# An antibody Fv against a DUF433 protein, mutant by mutant

The starting design is an antibody Fv that sits across loops and neighboring helices of a bacterial DUF433 domain-containing protein.

Target sequence: MAGREGLLRRITVNPAVFQGKPTICGLRIKVENVLALLEQGATVQEILEEYPDLEPDDIRACVAYARCLVANEELSEVRLEATR

Starting design: VH: EVQLVESGGGLVQPGGSLRLSCAASGFTFGNFLMNWVRQAPGKGLEWVGEIFLKLRRGTTHYAESVKGRFTISRDDSKNSLYLQMNSLKTEDTAVYYCARDIIGSPDASETEYYEYPWGQGTTVTVSS VL: DIVMTQTPLSLSVTPGQPASISCKSSQSLVDFSGDNFLNWVLQKPGQSPQRLIYELSNRDSGVPDRFSGSGSGTDFTLKISRVEAEDVGVYYCMQDVRRTTFGQGTKLEIK

This is the structural model for those sequences.
Amino acid sequence: MAGREGLLRRITVNPAVFQGKPTICGLRIKVENVLALLEQGATVQEILEEYPDLEPDDIRACVAYARCLVANEELSEVRLEATR
Amino acid sequence: EVQLVESGGGLVQPGGSLRLSCAASGFTFGNFLMNWVRQAPGKGLEWVGEIFLKLRRGTTHYAESVKGRFTISRDDSKNSLYLQMNSLKTEDTAVYYCARDIIGSPDASETEYYEYPWGQGTTVTVSS
Amino acid sequence: DIVMTQTPLSLSVTPGQPASISCKSSQSLVDFSGDNFLNWVLQKPGQSPQRLIYELSNRDSGVPDRFSGSGSGTDFTLKISRVEAEDVGVYYCMQDVRRTTFGQGTKLEIK
């Protein structure tokens, strides 16, 4: 409930950053980068060492984002920034 | 329109302290990573440090040359960025700029400001 | 820290002629996913710096198409196809992979 919605607020889309690919809000890190590291078998600790500015909940936010996409759930809590 | 205006520069003796301010307008200040960058007379640009946006609890990072002496802070309710400079040295003499990073979550009304805006700078002179 | 080295440090160009500025980084500016974190900044005389190019080759809003950026993981080039009087100033390469650093700057003048 509130936990999932709070996690998704950590994800943002900004058209001037990586051409609008989903990123972790406030960082120059794409959601897909974190998911790719998880796919390759990286532990949470290894990911945090690779990206020192990440927090553990950012990694959870990436997983929550992917789960919503797979389940065809609405992503209304993702912060959408204006496009140009 | 996005504006950044630095103030608080001046002449100070070595070992002294000075506090710079940067007044922001035209955007939701609390949603952006902010930087301090300086330029010594006749020299190039040098990054001083950064402060992350509100969502990142205002985490700060500093260049090694200023770490332990300088402190960056922000007051999102006043749309203001600060640089507290302690134990000043002659090599800290420079024009100090604040700059908004593109990293953040601008609202729709700020779409034309997808730039990396800089202030006009404030001059700090550290001399006997 | 990632060291950024520019060449030349000064460039004098006849109006209408091309100009080219090189930048080298001490470490790759390409991340795991292949994204490049190289930027170009211009400081015109008496003005604050302004960004020209981000993510290697993307022109910022309002930047003329005579400016182009290219490069690889550690070697980068800014080209101006036809230099105009308004292009005078100091050009910096800048990385934002980790803890922003700048090159020494290249002063462009009209001769």
């Amino acid at each position: 409930m509130a936990g999932r919605e709070g996690l998704l607020r950590r994800i943002t889309v900004n058209p001037a950053v990586f051409q609008g690919k989903p990123t972790i809000c406030g960082l120059r890190i794409k959601v897909e980068n974190v998911l790719a590291l998880l796919e390759q078998g990286a532990t949470v600790q290894e990911i945090l060492e690779e990206y020192p500015d990440l927090e553990p909940d950012d990694i959870r936010a990436c997983v929550a984002y992917a789960r919503c996409l797979v389940a065809n759930e609405e992503l209304s809590e993702v912060r959408l920034e204006a496009t140009r | 329109e996005v504006q950044l205006v630095e103030s608080g520069g001046g002449l100070v003796q070595p070992g002294g302290s000075l506090r710079l301010s940067c007044a922001a307008s035209g955007f939701t200040f609390g949603n952006f990573l902010m930087n301090w960058v300086r330029q010594a007379p006749g020299k190039g640009l040098e990054w001083v440090g950064e402060i992350f946006l509100k969502l990142r609890r205002g985490t700060t990072h500093y260049a090694e040359s200023v770490k332990g002496r300088f402190t960056i802070s922000r007051d999102d309710s006043k749309n203001s960025l600060y640089l507290q400079m302690n134990s000043l040295k002659t090599e800290d003499t420079a024009v100090y700029y604040c700059a908004r990073d593109i990293i953040g979550s601008p609202d729709a009304s700020e779409t034309e400001y997808y730039e990396y805006p800089w202030g006009q700078g404030t001059t700090v002179t550290v001399s006997s | 820290d990632i060291v950024m080295t520019q060449t030349p440090l000064s460039l004098s160009v006849t109006p209408g002629q091309p100009a080219s500025i090189s930048c080298k980084s001490s470490q790759s500016l390409v991340d795991f996913s292949g994204d490049n974190f190289l930027n170009w900044v211009l400081q015109k005389p008496g003005q604050s710096p302004q960004r020209l190019i981000y993510e290697l080759s993307n022109r910022d809003s309002g930047v003329p198409d005579r400016f182009s950026g290219s490069g690889s993981g550690t070697d980068f080039t800014l080209k101006i196809s036809r230099v105009e009087a308004e292009d005078v100033g100091v050009y910096y390469c800048m990385q934002d992979v980790r803890r922003t650093t700048f090159g020494q700057g290249t002063k462009l003048e009209i001769k």

Binder residues carry H: or L: for the heavy or light chain, while target residues have no prefix. Numbering is sequential along each chain.

At the center, CDR-H3 lays H:Ile102 against Ala16 and Val17, and H:Ile103 against Val17 and the Gly26–Arg28 loop. H:Asp101 and L:Asp96 both pair with Arg28. On one flank, CDR-H2 arginines meet Glu55 and Asp58; on the other, CDR-L1 covers Phe18 and Lys30. Every structure and binding outcome here is computed, not measured.

## H:R56I and L:F32M

What's the binding verdict on H:R56I with L:F32M? Prediction: unfavorable, with weaker binding.

H:Arg56 forms salt bridges with Glu55 and Asp58 and hydrogen-bonds to the Cys25 backbone, which isoleucine's side chain cannot do. L:Phe32 rests on Asn33 and Ala36. The mutant cannot be placed reliably, so blaming the lost arginine is only an inference.

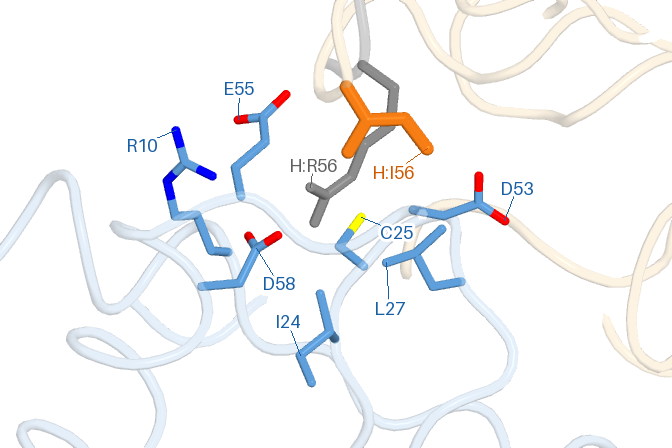
H:R56I laid onto the earlier pose near Cys25, Glu55 and Asp58, with the old side chain gray, the new one orange and target residues blue. In every panel, a dashed line is a polar contact in that particular model; some don't hold up in repeat predictions, and the text doesn't count them.

## L:F37Y

Is L:F37Y worth pursuing? Prediction: yes, it binds far better.

This CDR-L1 ring lies against Phe18 and Arg28 before and after. Elsewhere, L:Asp31 gains a salt bridge to Lys30, H:His61 gains a hydrogen bond to Asp53, and L:Ser33 switches from Asn33 to Glu32. The added hydroxyl may suit these polar surroundings and help the loops settle. This becomes the best design so far.

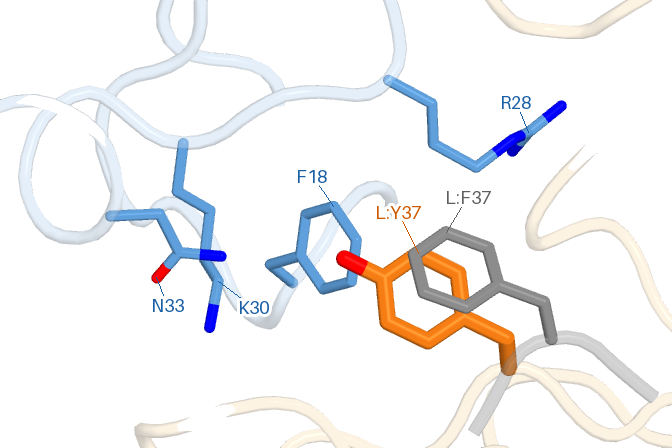
L:F37Y beside Phe18, Arg28, Lys30 and Asn33.

## L:D35W and L:Y54L

What are L:D35W and L:Y54L likely to do to binding? Prediction: likely nothing.

Tryptophan gives up L:Asp35's salt bridges with Lys21 and Lys30 and lies across Phe18, Gln19 and Lys21. Framework residue L:Leu54 loses tyrosine's contact with Ala16. New packing and relief from repulsion by Glu32 may offset the losses. Neither mutation is kept.

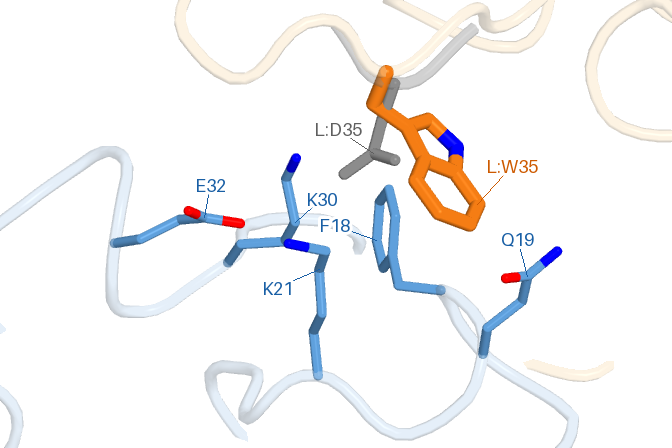
L:D35W among Phe18, Gln19, Lys21, Lys30 and Glu32.

## H:L55S and H:R56L

What do H:L55S and H:R56L do to binding? Prediction: they weaken it greatly.

In CDR-H2, H:Leu55 rests on Cys25, while H:Arg56 bonds to that residue's backbone and pairs with Asp58. Serine offers less nonpolar surface and leucine has no charge, so this flank plausibly loses its grip. No dependable pose emerges to confirm that, and both mutations are dropped.

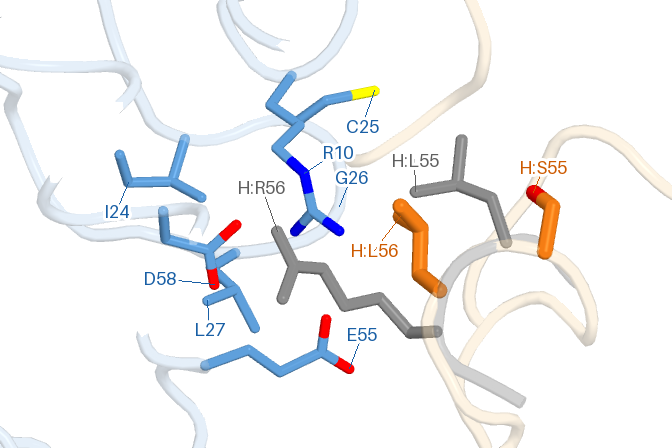
H:L55S and H:R56L laid onto the earlier pose near Arg10, Cys25 and Asp58.

## H:F52T and H:T59N

Briefly: H:F52T plus H:T59N, and binding? Prediction: the pair impairs it.

H:Phe52 in CDR-H2 leans on Leu27 and Asp53, whereas threonine makes no lasting contact. Position H:59 only grazes Asp53 with either residue. Removing the ring without a replacement contact seems the likelier cost. The best design so far stands.

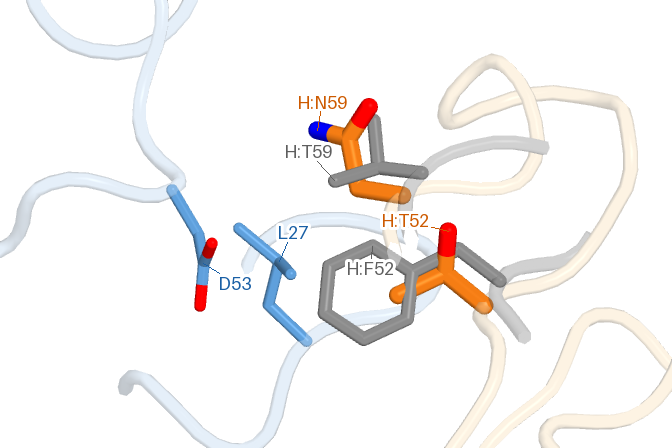
H:F52T and H:T59N near Leu27 and Asp53.

## H:L55Y

What's the binding verdict on H:L55Y? Prediction: indifferent, with no real change.

Tyrosine rests on Cys25 just as leucine does, suggesting room for a larger side chain but no reward for it. Leucine stays.

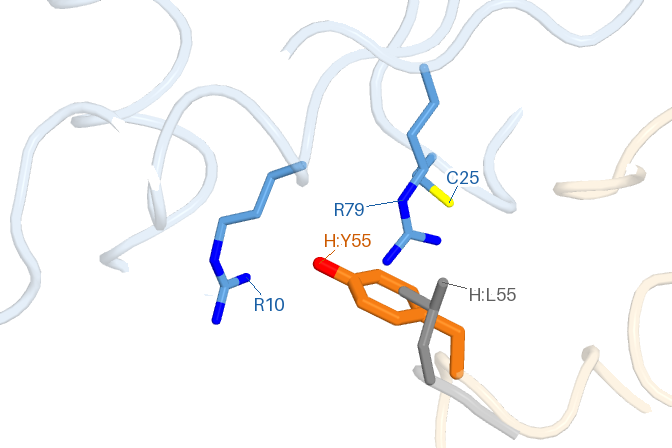
H:L55Y near Arg10, Cys25 and Arg79.

## H:I103Y and L:E55V

Is H:I103Y with L:E55V worth pursuing? Prediction: no, it binds far worse.

H:Ile103 fits against Val17, Gly26, Leu27 and Arg28, where tyrosine may be too bulky. In CDR-L2, L:Glu55 hydrogen-bonds to the Phe18 backbone, which valine's side chain cannot do. The mutant's placement is uncertain, and either mutation could be responsible. Both are discarded.

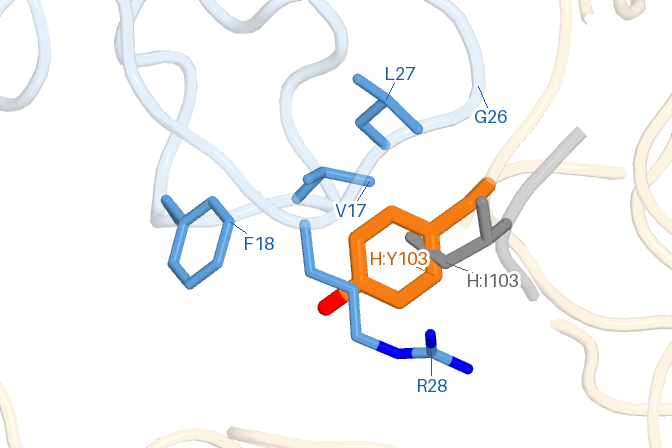
H:I103Y beside Val17, Gly26, Leu27 and Arg28.

## L:Y37T and L:D96A

What are L:Y37T and L:D96A likely to do to binding? Prediction: likely nothing much.

L:Thr37 keeps Phe18 but lets go of Arg28, and L:Ala96 in CDR-L3 touches Arg28 without the former salt bridge. New contacts from L:Glu55 to Val17 and the Gln19 backbone may compensate. Tyrosine and aspartate stay, though neither appears indispensable.

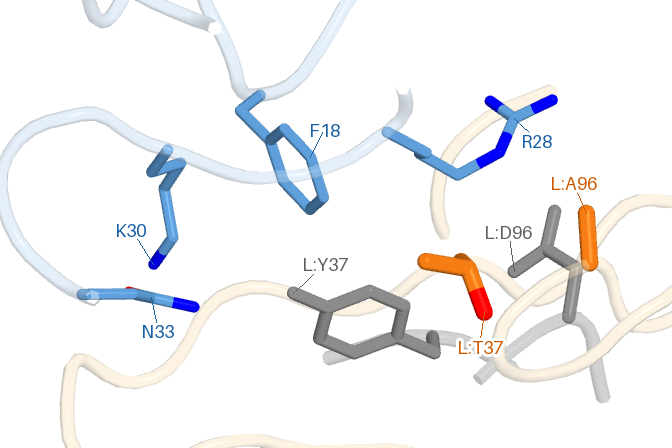
L:Y37T and L:D96A near Phe18 and Arg28.

## H:F52Y and L:S33D

What do H:F52Y and L:S33D do to binding? Prediction: they weaken it sharply.

H:Tyr52 keeps the ring's packing and adds a hydrogen bond to Asp53. L:Asp33 trades serine's hydrogen bonds with Lys30 and Glu32 for a Lys30 salt bridge, placing a negative charge beside Glu32. Repulsion could explain the drop, but the tyrosine cannot be ruled out. Neither is kept.

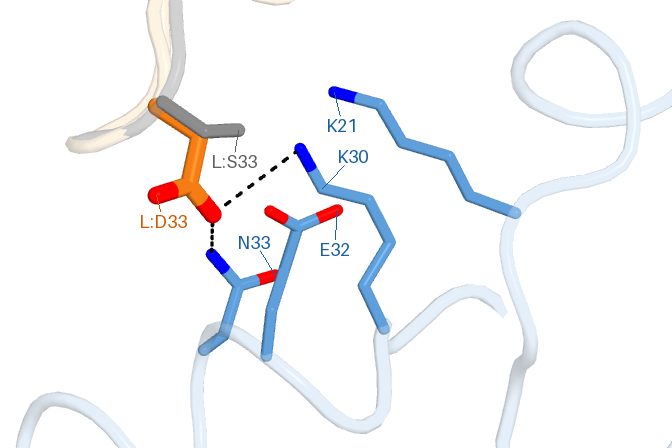
L:S33D among Lys21, Lys30, Glu32 and Asn33.

## H:F52N and L:F32S

Briefly: H:F52N plus L:F32S, and binding? Prediction: the pair improves it.

H:Asn52 leaves Leu27 and Asp53 to hydrogen-bond with the Gly26 backbone, a replacement contact that threonine lacked. L:Ser32 brushes Asn33, replacing a phenylalanine that by now has no stable partner. H:Arg56 also moves its hydrogen bond from the backbone of Cys25 to that of Asp53. Either the new Gly26 bond or the removal of an idle ring may help, and both mutations carry forward.

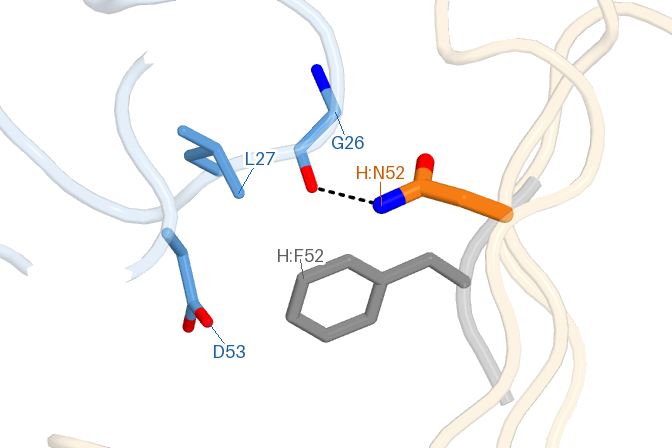
H:F52N beside Gly26, Leu27 and Asp53.

## H:N52Y and H:I102N

What's the binding verdict on H:N52Y with H:I102N? Prediction: unfavorable, with much weaker binding.

H:Tyr52 exchanges the Gly26 bond for contacts with Leu27 and Asp53. H:Asn102 bonds to Arg28 but loses isoleucine's packing against Val17 and its backbone bond to Asn14. The new polar contacts apparently cannot repay those losses, and the mutant is set aside.

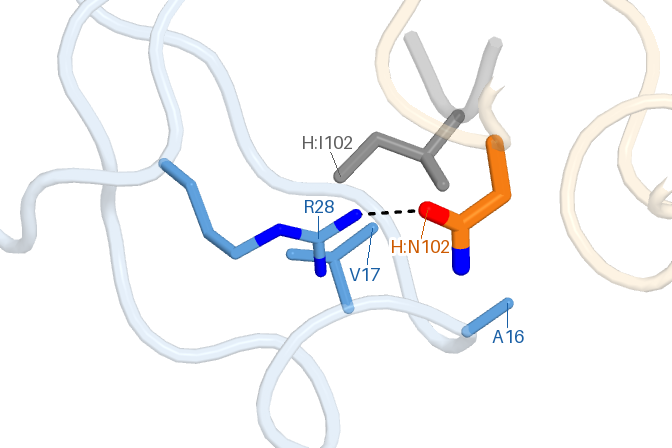
H:I102N near Ala16, Val17 and Arg28.

## H:N52L and L:D35Q

Is H:N52L with L:D35Q worth pursuing? Prediction: no, it binds far worse.

H:Leu52 touches Asp53 instead of bonding to Gly26, L:Gln35 keeps Phe18 but loses both lysine salt bridges, and the Fv shifts on the target. The earlier tryptophan mutant tolerated losing those bridges, so charge alone is an unlikely explanation. Both mutations are dropped.

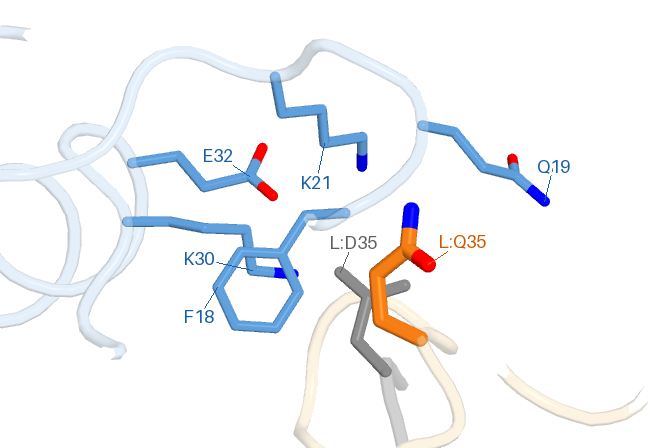
L:D35Q near Phe18, Lys21, Lys30 and Glu32.

## H:L53I and H:I103V

What are H:L53I and H:I103V likely to do to binding? Prediction: likely enhance it.

Position H:53 skims Cys25 and Gly26 either way. In the best design so far, H:Ile103 contacts only Gly26, while the smaller valine reaches Gly26, Leu27 and Arg28. One less carbon may let CDR-H3 seat more closely, although neither mutation is tested alone. Both carry forward.

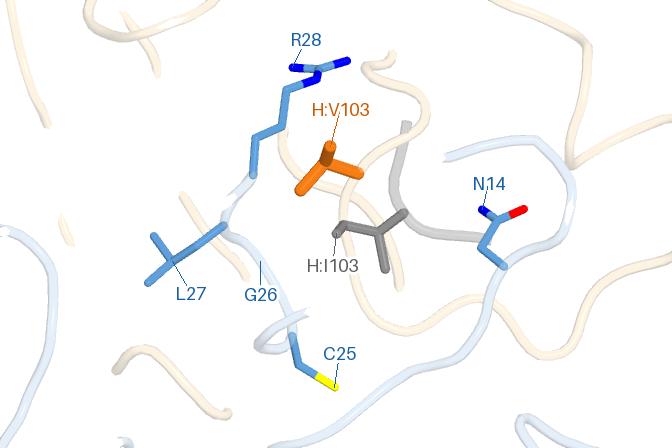
H:I103V beside Gly26, Leu27 and Arg28.

## H:I102T and L:D96Y

What do H:I102T and L:D96Y do to binding? Prediction: they weaken it.

H:Ile102 covers Ala16 and Val17, whereas threonine scarcely reaches Val17. L:Tyr96 stays against Arg28 without a salt bridge. Since the alanine mutant tolerated losing that bridge, poorer packing at H:102 or tyrosine's bulk seems the likelier cause. Neither mutation is kept.

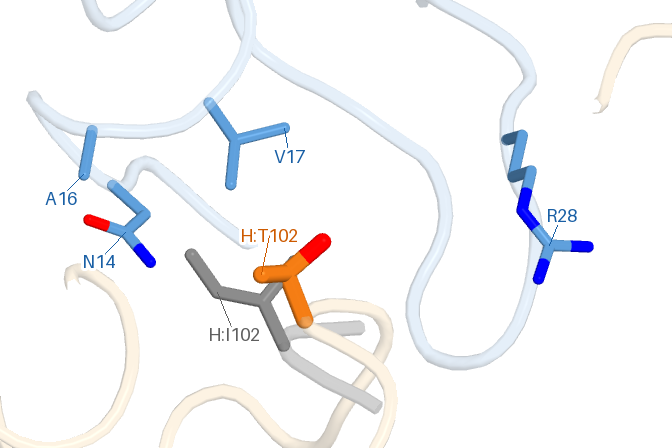
H:I102T near Asn14, Ala16, Val17 and Arg28.

## H:R56M and H:G104N

Briefly: H:R56M plus H:G104N, and binding? Prediction: the pair impairs it.

Methionine lies against Cys25 and Leu27 but forfeits arginine's Asp58 salt bridge and Asp53 backbone bond. In CDR-H3, H:Asn104 bonds to Thr12 and Asn14 in place of glycine's backbone-to-backbone bond with Gly26. Either exchange could be costly, and the best design so far stands.

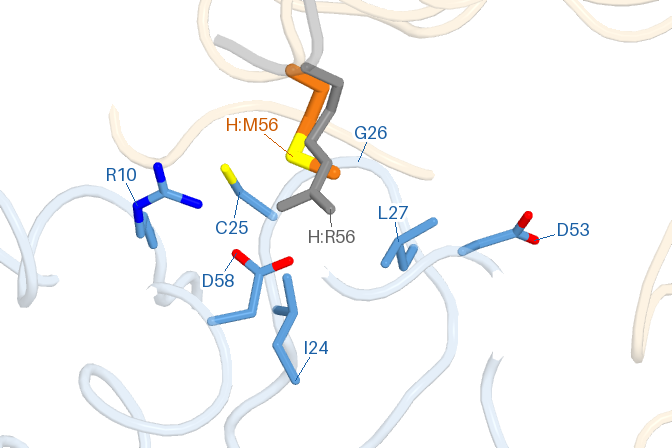
H:R56M near Cys25, Leu27, Asp53 and Asp58.

## The overall best design

The top-ranked design combines H:F52N, H:L53I, H:I103V, L:F32S and L:F37Y. It is predicted to bind far better than the start, and its interface is modelled with confidence.

Final design: VH: EVQLVESGGGLVQPGGSLRLSCAASGFTFGNFLMNWVRQAPGKGLEWVGEINIKLRRGTTHYAESVKGRFTISRDDSKNSLYLQMNSLKTEDTAVYYCARDIVGSPDASETEYYEYPWGQGTTVTVSS VL: DIVMTQTPLSLSVTPGQPASISCKSSQSLVDSSGDNYLNWVLQKPGQSPQRLIYELSNRDSGVPDRFSGSGSGTDFTLKISRVEAEDVGVYYCMQDVRRTTFGQGTKLEIK

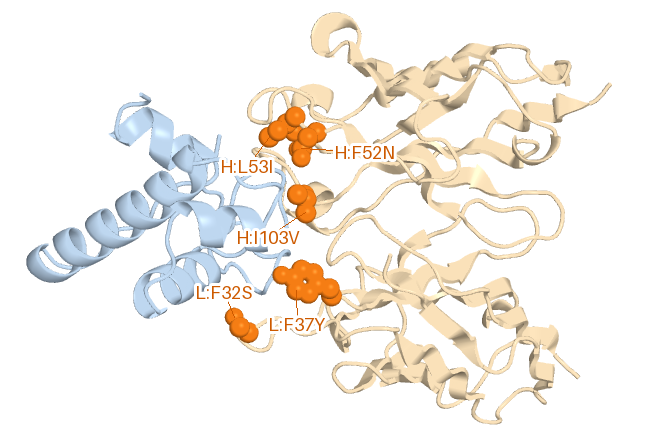
The whole final complex, with the target pale blue, the binder pale orange and side chains that differ from the start as orange spheres.

## What this target wants from a binder

The predictions favor a close fit around the Gly26–Arg28 loop: asparagine at H:52 and glycine at H:104 to bond with the Gly26 backbone, compact valine at H:103, and nonpolar isoleucine at H:102 over Ala16 and Val17. H:Asp101 and L:Asp96 pair with Arg28, though the former is never varied and the latter looks replaceable.

On the flanks, they favor arginine at H:56 facing Asp58, and small, neutral serine at L:33 between Lys30 and Glu32. Tyrosine over phenylalanine at L:37, against Phe18 and Arg28, is the only gain traced to a single mutation; the other preferences are inferred from pairs.

Mutants fare worse in the predictions when they carry a nonpolar residue at H:56, a polar one at H:102, a bulky ring at H:103, an acid at L:33, or threonine, leucine or tyrosine at H:52. A new hydrogen bond or salt bridge is no guarantee of improvement, so weigh it against the contacts it displaces and the charges beside it.